Reading a binder for a Roadblock/LAMTOR2 domain, one substitution at a time

A lysine stands where a loop of this target runs into an exposed strand, with an arginine just before it in the loop. Together they make a positively charged doorway to a surface that is otherwise mostly greasy. The target is the Roadblock/LAMTOR2 domain-containing protein from Prostigmata, the mite group. The binder is a 72-residue minibinder. Binding labels here come from scoring the interfaces of predicted structures, so poses and outcomes alike are computed, not measured.

Target sequence: MNKFPPTMSLSEELRRDLNHLINTTEGLQAILITDRDGIPIIKATTDRPPELSLKPNFLLSTGIACEQASKLGSGRCKTITCLYDTFQIIHFNHQPIMITLIASEEANTGFLLSLESQFDPILSPLKKIVHVK

Starting binder sequence: NTRVISDSDLSPVFGERGGGVRLRYNDNVRARLLPSDEPGSFYLIVEFKDVPPEDVKEIQINVIERLREILQ

Modelled complex:
């Protein structure tokens, strides 16, 4: 007897989980999961994300900085945190994927950083998707 | 002289670790490189104040090159 398939696809489940994180984390406005070239695998945003967070060239430039920082000779760059006047961006480096949080300036940076472990269950499935390319 | 980010802003995740590298790149941009608990890895924090978005990429590259010079 075959097992029944899940009622929800991986992408639908992930989007629901990302929306839940956004809805339960004060100041969190967007979560993006991309490949090394900045191509979105999935993203979730509030109704009012920062306008800059919608600009792929800006997000790509911050991702490049994380890759370049890994060449410093001090080891691998795990996380880059960018603090701006009215918002903040955190990149978690899980090459070949990147996880990006975009939050208001008032959001608690330390709590945002602690969210990294919430992504552990999805890392292996997502890395398989990126390797296919 | 000027610190980019206070240790209290980082305590919930990174803990209180001495050391690391602090850079005042200019009046508008500061950076801090912190060792992590995982050997062979680190965290990077960059603070921008009054920086146009179109300038961020070039400045981040230059910050990283300046950090490389300090670490050698």
């Amino acid at each position: 007897m075959n097992k029944f398939p899940p009622t929800m696809s991986l992408s639908e489940e992930l989007r629901r989980d990302l929306n839940h994180l956004i809805n339960t984390t004060e100041g969190l406005q967007a979560i993006l999961i991309t490949d090394r070239d900045g191509i979105p695998i999935i993203k979730a945003t509030t109704d009012r994300p920062p306008e800059l967070s919608l600009k792929p060239n800006f997000l790509l430039s911050t991702g490049i900085a994380c890759e370049q920082a890994s060449k410093l000779g001090s080891g691998r760059c795990k996380t880059i945190t960018c603090l701006y006047d009215t918002f903040q961006i955190i990149h978690f480096n899980h090459q070949p994927i990147m996880i990006t949080l975009i939050a208001s300036e008032e959001a608690n940076t330390g709590f945002l950083l602690s969210l990294e472990s919430q992504f552990d269950p999805i890392l292996s499935p997502l890395k398989k998707i990126v390797h296919v390319k | 002289n000027t610190r980019v980010i206070s240790d209290s802003d980082l305590s919930p995740v990174f803990g209180e670790r001495g050391g690391g590298v602090r850079l005042r790149y200019n009046d508008n941009v500061r950076a801090r490189l912190l060792p992590s608990d995982e050997p062979g890895s680190f965290y990077l924090i960059v603070e921008f104040k009054d920086v146009p978005p179109e300038d961020v990429k070039e400045i981040q590259i230059n910050v990283i090159e300046r950090l490389r010079e300090i670490l050698q």

The doorway residues are the target's Arg76 and Lys78. Beyond them runs the strand from Thr79 to Leu83, and a strand of the binder, residues 41 to 48, pairs with it backbone to backbone. On one side, the binder's second helix lies over target helices that offer Phe58, Ser61, Ala65, Ala69 and Leu72. On the other, the binder's first residues reach a loop around Glu105 and a helix end near Thr109 and Leu113. In the starting design, binder Glu38 forms salt bridges with both Arg76 and Lys78.

The first design carries Glu38Asn + Arg68Gln, and it is predicted to diminish binding. Glu38 gives up its salt bridges, and Asn38 comes only marginally near Lys78. On the second helix, Arg68 hydrogen-bonds to the backbone of Lys71 and packs against Leu72; Gln68 stays on Leu72 and gains a hydrogen bond to Ser74. Losing a negative charge beside two positive ones is a likely reason, though the pair can't be separated. The starting design remains the running best.

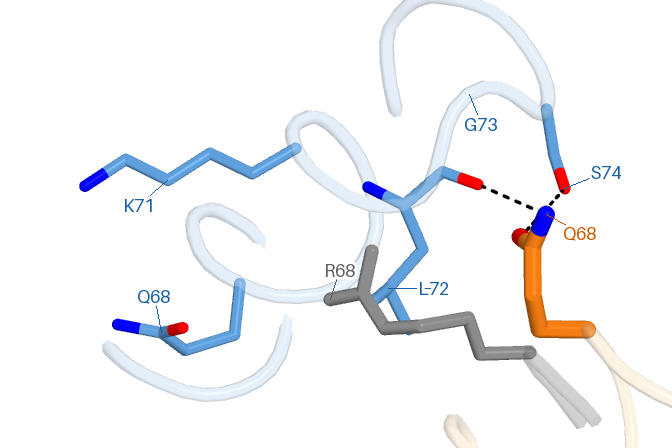
Close-up of Arg68Gln with target residues Gln68, Lys71, Leu72, Gly73 and Ser74; the old side chain is gray, the new one orange and the target blue. Each close-up shows one of several predicted models, with close polar atoms joined by dashes; the description keeps to bonds found in a majority of the models.

Next comes Phe14Gln + Arg68Leu. Predicted affinity decreases, and neither substitution is kept. Phe14 sits in a binder loop against target Leu113, while Gln14 finds no lasting partner. Leu68 trades the hydrogen bond to Lys71 for greasy contact with Ala69 and Leu72. Nearby, binder Ile5 and Val13 also lose their packing. Swapping an aromatic ring for a polar side chain beside a leucine may contribute, but the effect can't be pinned on either change.

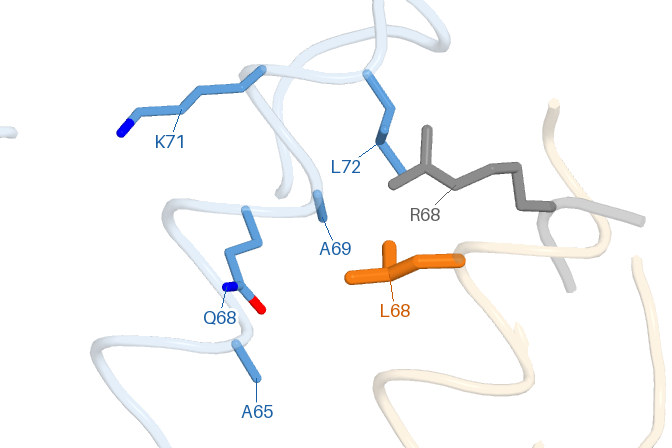
Close-up of Arg68Leu with target residues Ala65, Gln68, Ala69, Lys71 and Leu72.

The following design combines Phe14Leu + Phe42Val, and it is predicted to be advantageous, becoming the new running best. Leu14 no longer touches Leu113 steadily. Phe42, on the pairing strand, spreads over Ala69, Leu72 and the loop from Ser74 to Cys77; Val42 keeps only Ser74, Gly75 and Cys77, with its backbone bonds to Arg76 and Lys78 intact. Valine's small, branched side chain suits a strand, which may help, but the contacts alone wouldn't foretell a gain. Both substitutions carry forward.

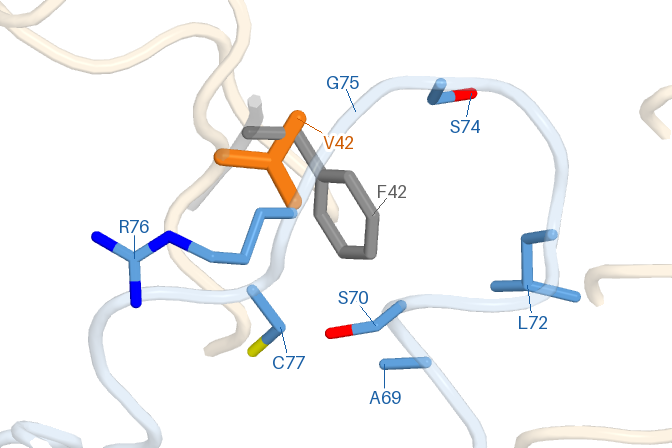
Close-up of Phe42Val with target residues Ala69, Ser70, Leu72, Ser74, Gly75, Arg76 and Cys77.

On that background, Lys49Leu is predicted to diminish binding, so Lys49 stays. This residue sits in the loop just after the pairing strand, at the fringe of target Asp85, and Leu49 occupies much the same place. The contact is slight either way. What changes is the character of the side chain: a positive charge near an acidic residue gives way to a greasy group, a plausible reason for the loss.

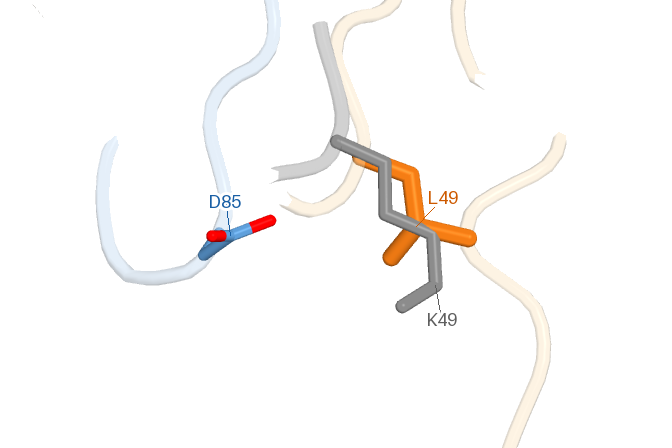
Close-up of Lys49Leu with target residue Asp85.

Lys49Ile + Leu71Tyr is predicted to be strongly damaging, and it is set aside. Ile49, like the lysine before it, only grazes Asp85. Near the binder's C-terminal end, Leu71 packs on target Leu72, whereas Tyr71 shifts to Ser74. Losing the charge near Asp85 and a leucine-to-leucine contact could both cost something, and this design can't apportion the blame.

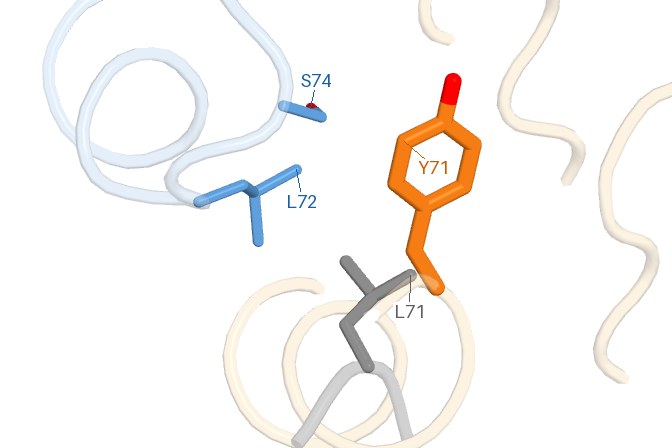
Close-up of Leu71Tyr with target residues Leu72 and Ser74.

With Asp50Phe + Arg68Tyr, predicted affinity decreases sharply, and the running best is unchanged. Asp50 lies in a loop uncomfortably close to another acid, target Asp85. Phe50 removes that clash of charges, and its backbone hydrogen-bonds to Asp85. Tyr68 still packs on Leu72, as Arg68 does. The local contacts therefore don't account for so large a drop, although binder Tyr43 loses Leu113 elsewhere.

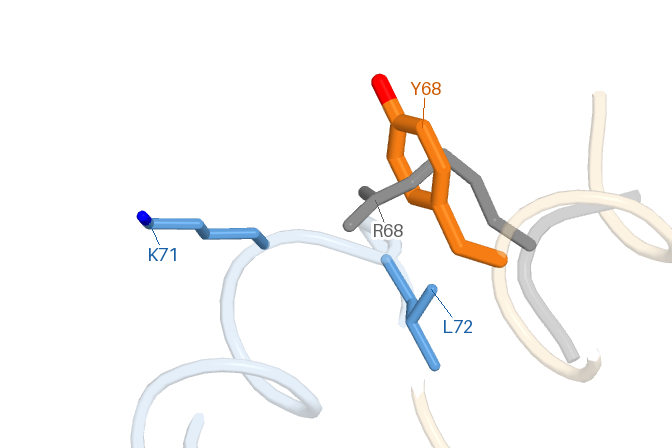
Close-up of Arg68Tyr with target residues Lys71 and Leu72.

Glu38Arg + Phe48Asp is predicted to be severely damaging, and neither part is retained. Glu38 faces Arg76 and Lys78, and Phe48, at the end of the pairing strand, covers Cys82 and Tyr84. For the new pair, the model settles on no trustworthy placement, so its contacts can't be read. The chemistry is unpromising at both sites: a positive charge meets positive charges, and an acid replaces an aromatic ring in a greasy spot.

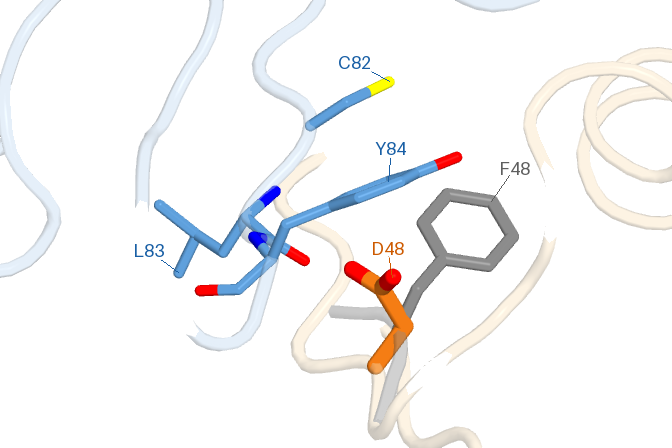
Close-up of Phe48Asp, laid onto the earlier design's pose, with target residues Cys82, Leu83 and Tyr84.

Glu47Asn, a single substitution on the pairing strand, is predicted to diminish binding; Glu47 is kept. Both side chains pack against target Leu83, so the direct contact hardly distinguishes them. Asparagine is shorter and uncharged, and the missing negative charge may matter, although no charged partner for Glu47 appears in the model.

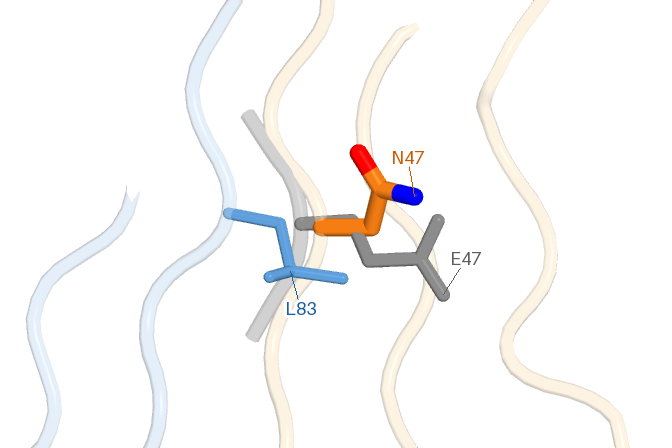
Close-up of Glu47Asn with target residue Leu83.

Then Asp9Glu, again alone, is predicted to boost binding, and it joins the running best. Asp9 sits in the binder's short first helix, where its backbone pairs with that of target Gly110. Glu9 gives up this pairing, but its side chain hydrogen-bonds to Thr109, both backbone and side chain, and packs on Asn108. The charge is the same and the side chain longer, so extra reach is the likely benefit.

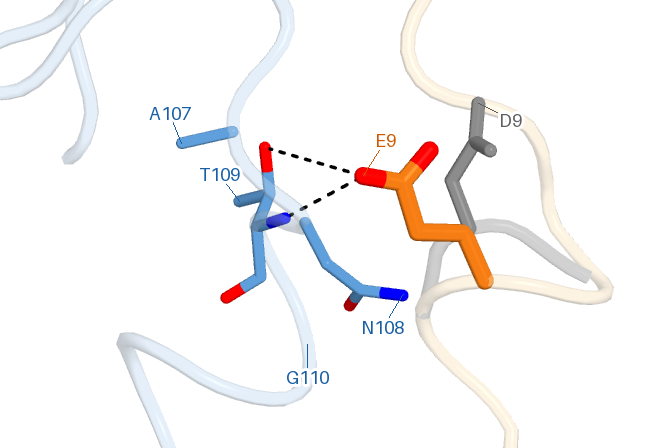
Close-up of Asp9Glu with target residues Ala107, Asn108, Thr109 and Gly110.

Glu47Lys returns to the pairing strand, and predicted affinity falls heavily; Glu47 stays. Lys47 still packs on Leu83, just as glutamate and asparagine do. Farther off, binder Arg3 loses its hydrogen bonds to the backbone of Glu105 and Ala107. Since removing the negative charge was already unfavorable in the model, reversing it may be worse for the same reason.

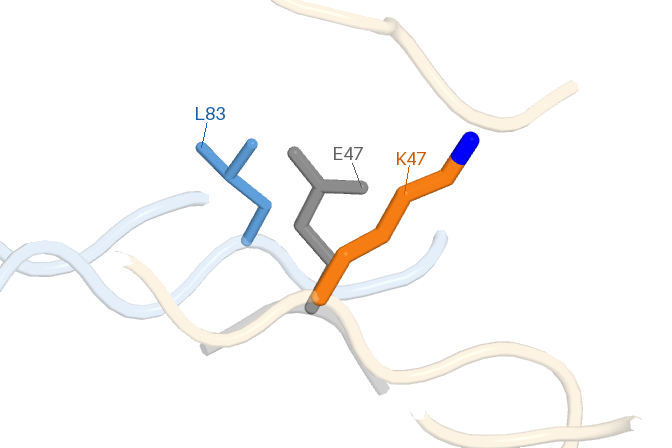
Close-up of Glu47Lys with target residue Leu83.

Val42Phe + Ile61Ser is predicted to diminish binding, leaving Val42 and Ile61 in place. Phe42 regains Ala69 and Arg76 while keeping Ser74, Gly75 and Cys77. Ile61, on the second helix, has no steady partner, and Ser61 gains a hydrogen bond to target Gln68. On paper both sites touch more, yet the prediction is poorer, so the contacts don't explain this result.

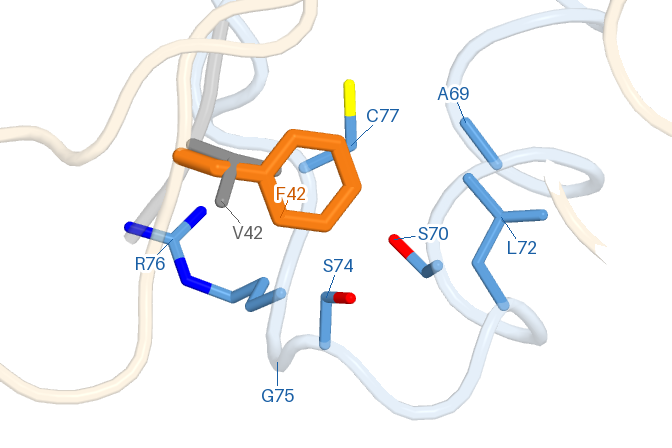
Close-up of Val42Phe with target residues Ala69, Ser70, Leu72, Ser74, Gly75, Arg76 and Cys77.

Arg3Leu, on its own, is predicted to be highly damaging, and Arg3 is retained. Near the binder's start, Arg3 packs on target Glu105, and its side chain hydrogen-bonds to the backbone of Glu105 and Ala107. Leu3 keeps no steady contact at all. Leucine can neither make those hydrogen bonds nor offer a positive charge to an acidic loop, which fits the size of the loss.

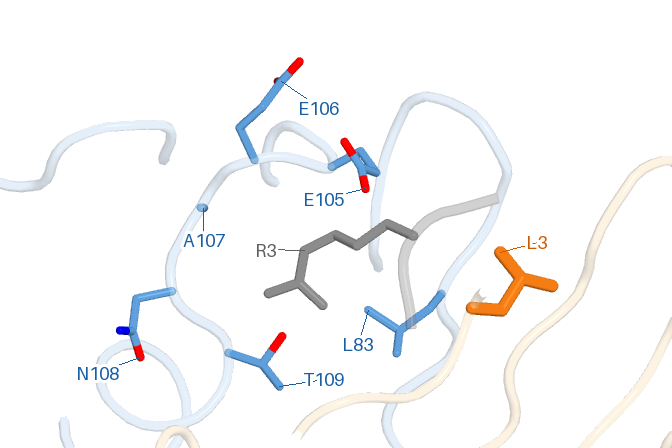
Close-up of Arg3Leu with target residues Leu83, Glu105, Glu106, Ala107, Asn108 and Thr109.

Asp50Asn is predicted to be tolerated, with binding essentially unchanged, so the running best keeps Asp50. The substitution removes the like charge near target Asp85, and the backbone of Asn50 hydrogen-bonds to that residue. Relief there may be offset by contacts that fade nearby, including Pro53 on Phe58 and Val56 on Ser61.

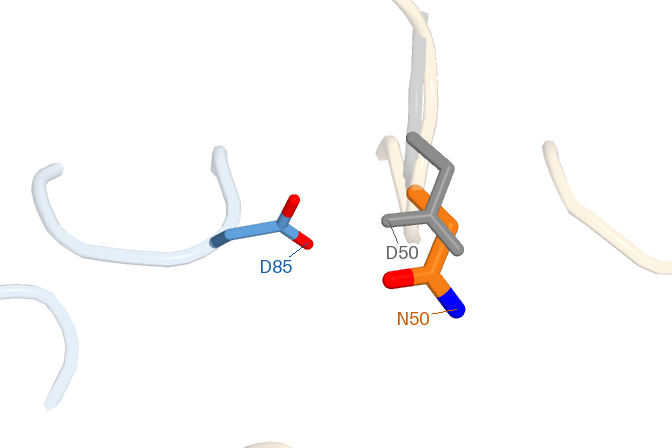
Close-up of Asp50Asn with target residue Asp85.

Val56Ile is likewise predicted to be neutral, and Val56 stays. On the second helix, Val56 packs on Ser61, Thr62 and Tyr84. Ile56 keeps Tyr84 and exchanges the two small polar residues for Phe58. The two side chains are alike in shape and greasiness, which probably explains why the prediction barely cares.

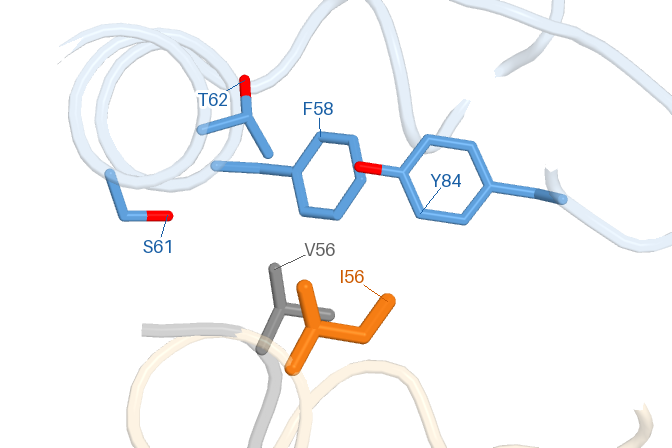
Close-up of Val56Ile with target residues Phe58, Ser61, Thr62 and Tyr84.

For Ile5Glu + Val46Leu, predicted affinity decreases, and both original residues remain. Ile5 packs on Leu83 and Thr109, but Glu5 holds no steady contact. Leu46 preserves the backbone pairing with Thr81 and Leu83 and adds packing on Ile80 and Cys82. A charged side chain poorly replaces a greasy one beside Leu83, so Ile5Glu is the likelier culprit, though this isn't isolated.

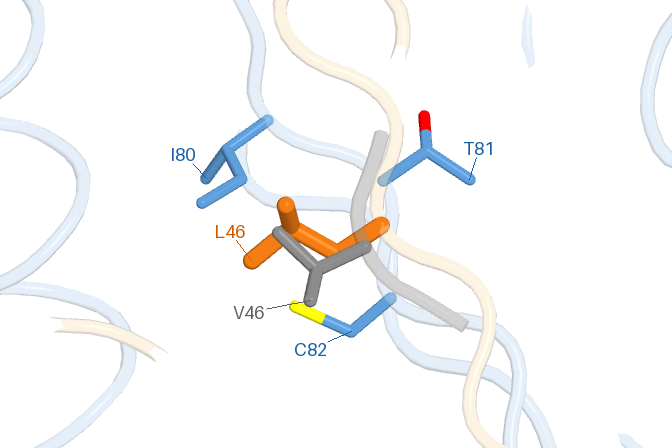
Close-up of Val46Leu with target residues Ile80, Thr81 and Cys82.

Ser36Phe + Phe48Arg is predicted to be severely damaging, and neither is carried forward. Ser36 sits in a loop at the margin of Lys78, while Phe48 covers Cys82 and Tyr84. Once more the model offers no reliable placement for the changed design, so nothing can be said of its new contacts. Putting a charge where an aromatic ring sits on greasy neighbors is a reasonable suspect.

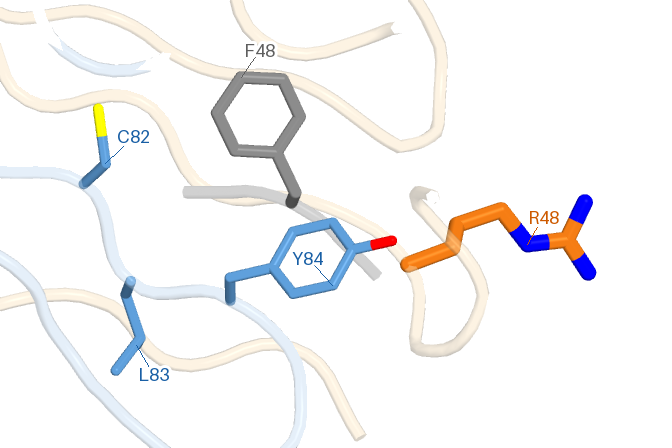
Close-up of Phe48Arg, laid onto the earlier design's pose, with target residues Cys82, Leu83 and Tyr84.

Leu33Ala + Tyr43Phe also brings a large predicted loss of binding, and the running best stands. Leu33 lies at the edge of Leu72 and Ser74, and Ala33 is too small to keep steady contact. Tyr43 packs on Lys78, Thr79 and Leu113; Phe43, without the hydroxyl, keeps the last two but not Lys78. Either loss could contribute.

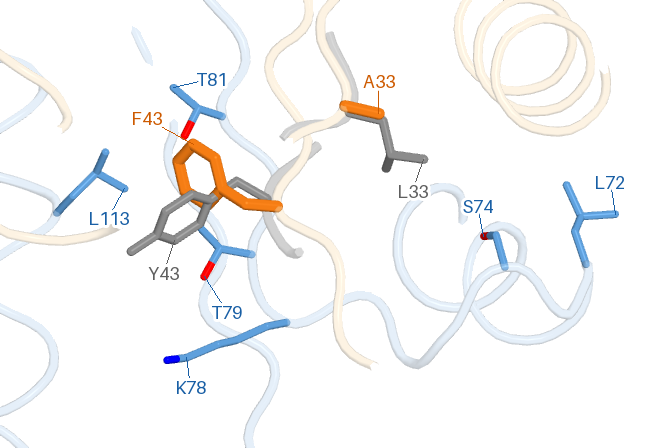
Close-up of Tyr43Phe and Leu33Ala with target residues Leu72, Ser74, Lys78, Thr79, Thr81 and Leu113.

Val46Ile + Lys57Arg is predicted to be advantageous, and both substitutions enter the running best. Ile46 preserves the backbone pairing with Thr81 and Leu83. On the second helix, Lys57 only skims Ser61, whereas Arg57 packs on it, and neighboring Gln60 gains hydrogen bonds to Ser61 and Thr62. Arginine's larger side chain may explain the firmer contact, but the gain belongs to the pair.

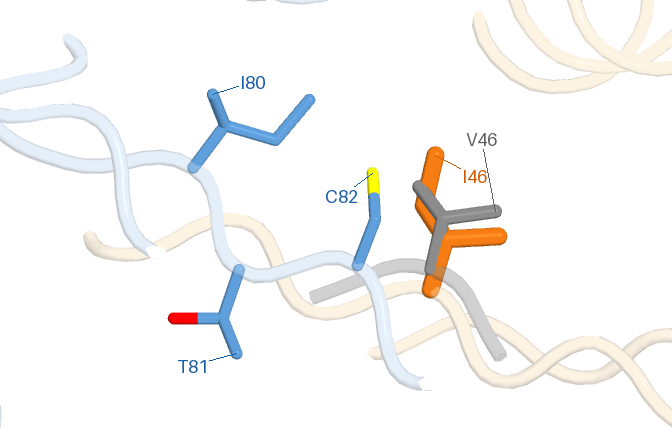
Close-up of Val46Ile with target residues Ile80, Thr81 and Cys82.

That design is the overall best, with a large predicted improvement over the start. It carries Asp9Glu, Phe14Leu, Phe42Val, Val46Ile and Lys57Arg.

Final binder sequence: NTRVISDSELSPVLGERGGGVRLRYNDNVRARLLPSDEPGSVYLIIEFKDVPPEDVREIQINVIERLREILQ

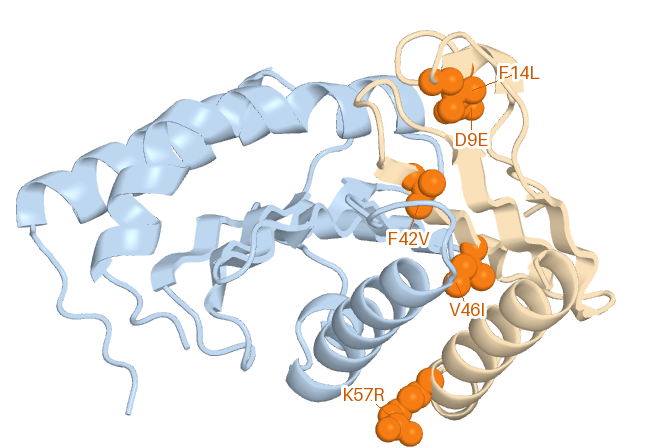
The whole final complex, with the target in pale blue, the binder in pale orange and the side chains that differ from the start as orange spheres.

What does this target want from a binder? Above all, the predictions favor a strand that pairs with Thr79 to Leu83. On it, they favor Glu47, since neutral and positive replacements each lose when tested alone. Val42 looks better than phenylalanine, and isoleucine suits position 46, though those results come from paired changes. Phe48 should probably stay aromatic, because both designs with a charge there fare very badly, and Tyr43 seems worth keeping.

At the edges, the clearest signals are Arg3, for the backbone of the Glu105 loop, and Glu9, long enough to reach Thr109. Lys49 is favored near Asp85, while position 50 accepts aspartate or asparagine. An acid at position 38 suits Arg76 and Lys78, and a greasy residue at position 5 suits Leu83, again with the doubt that paired changes bring.

On the second helix, valine and isoleucine serve equally at position 56, arginine at 57 is promising, and Arg68 and Leu71 are safer left alone. The predictions advise against positive charge facing Arg76 and Lys78, charged groups on the greasy patch by Cys82 and Tyr84, and judging a substitution by how much surface it touches: Phe42 touches more than Val42, yet the designs carrying it are predicted to bind less well.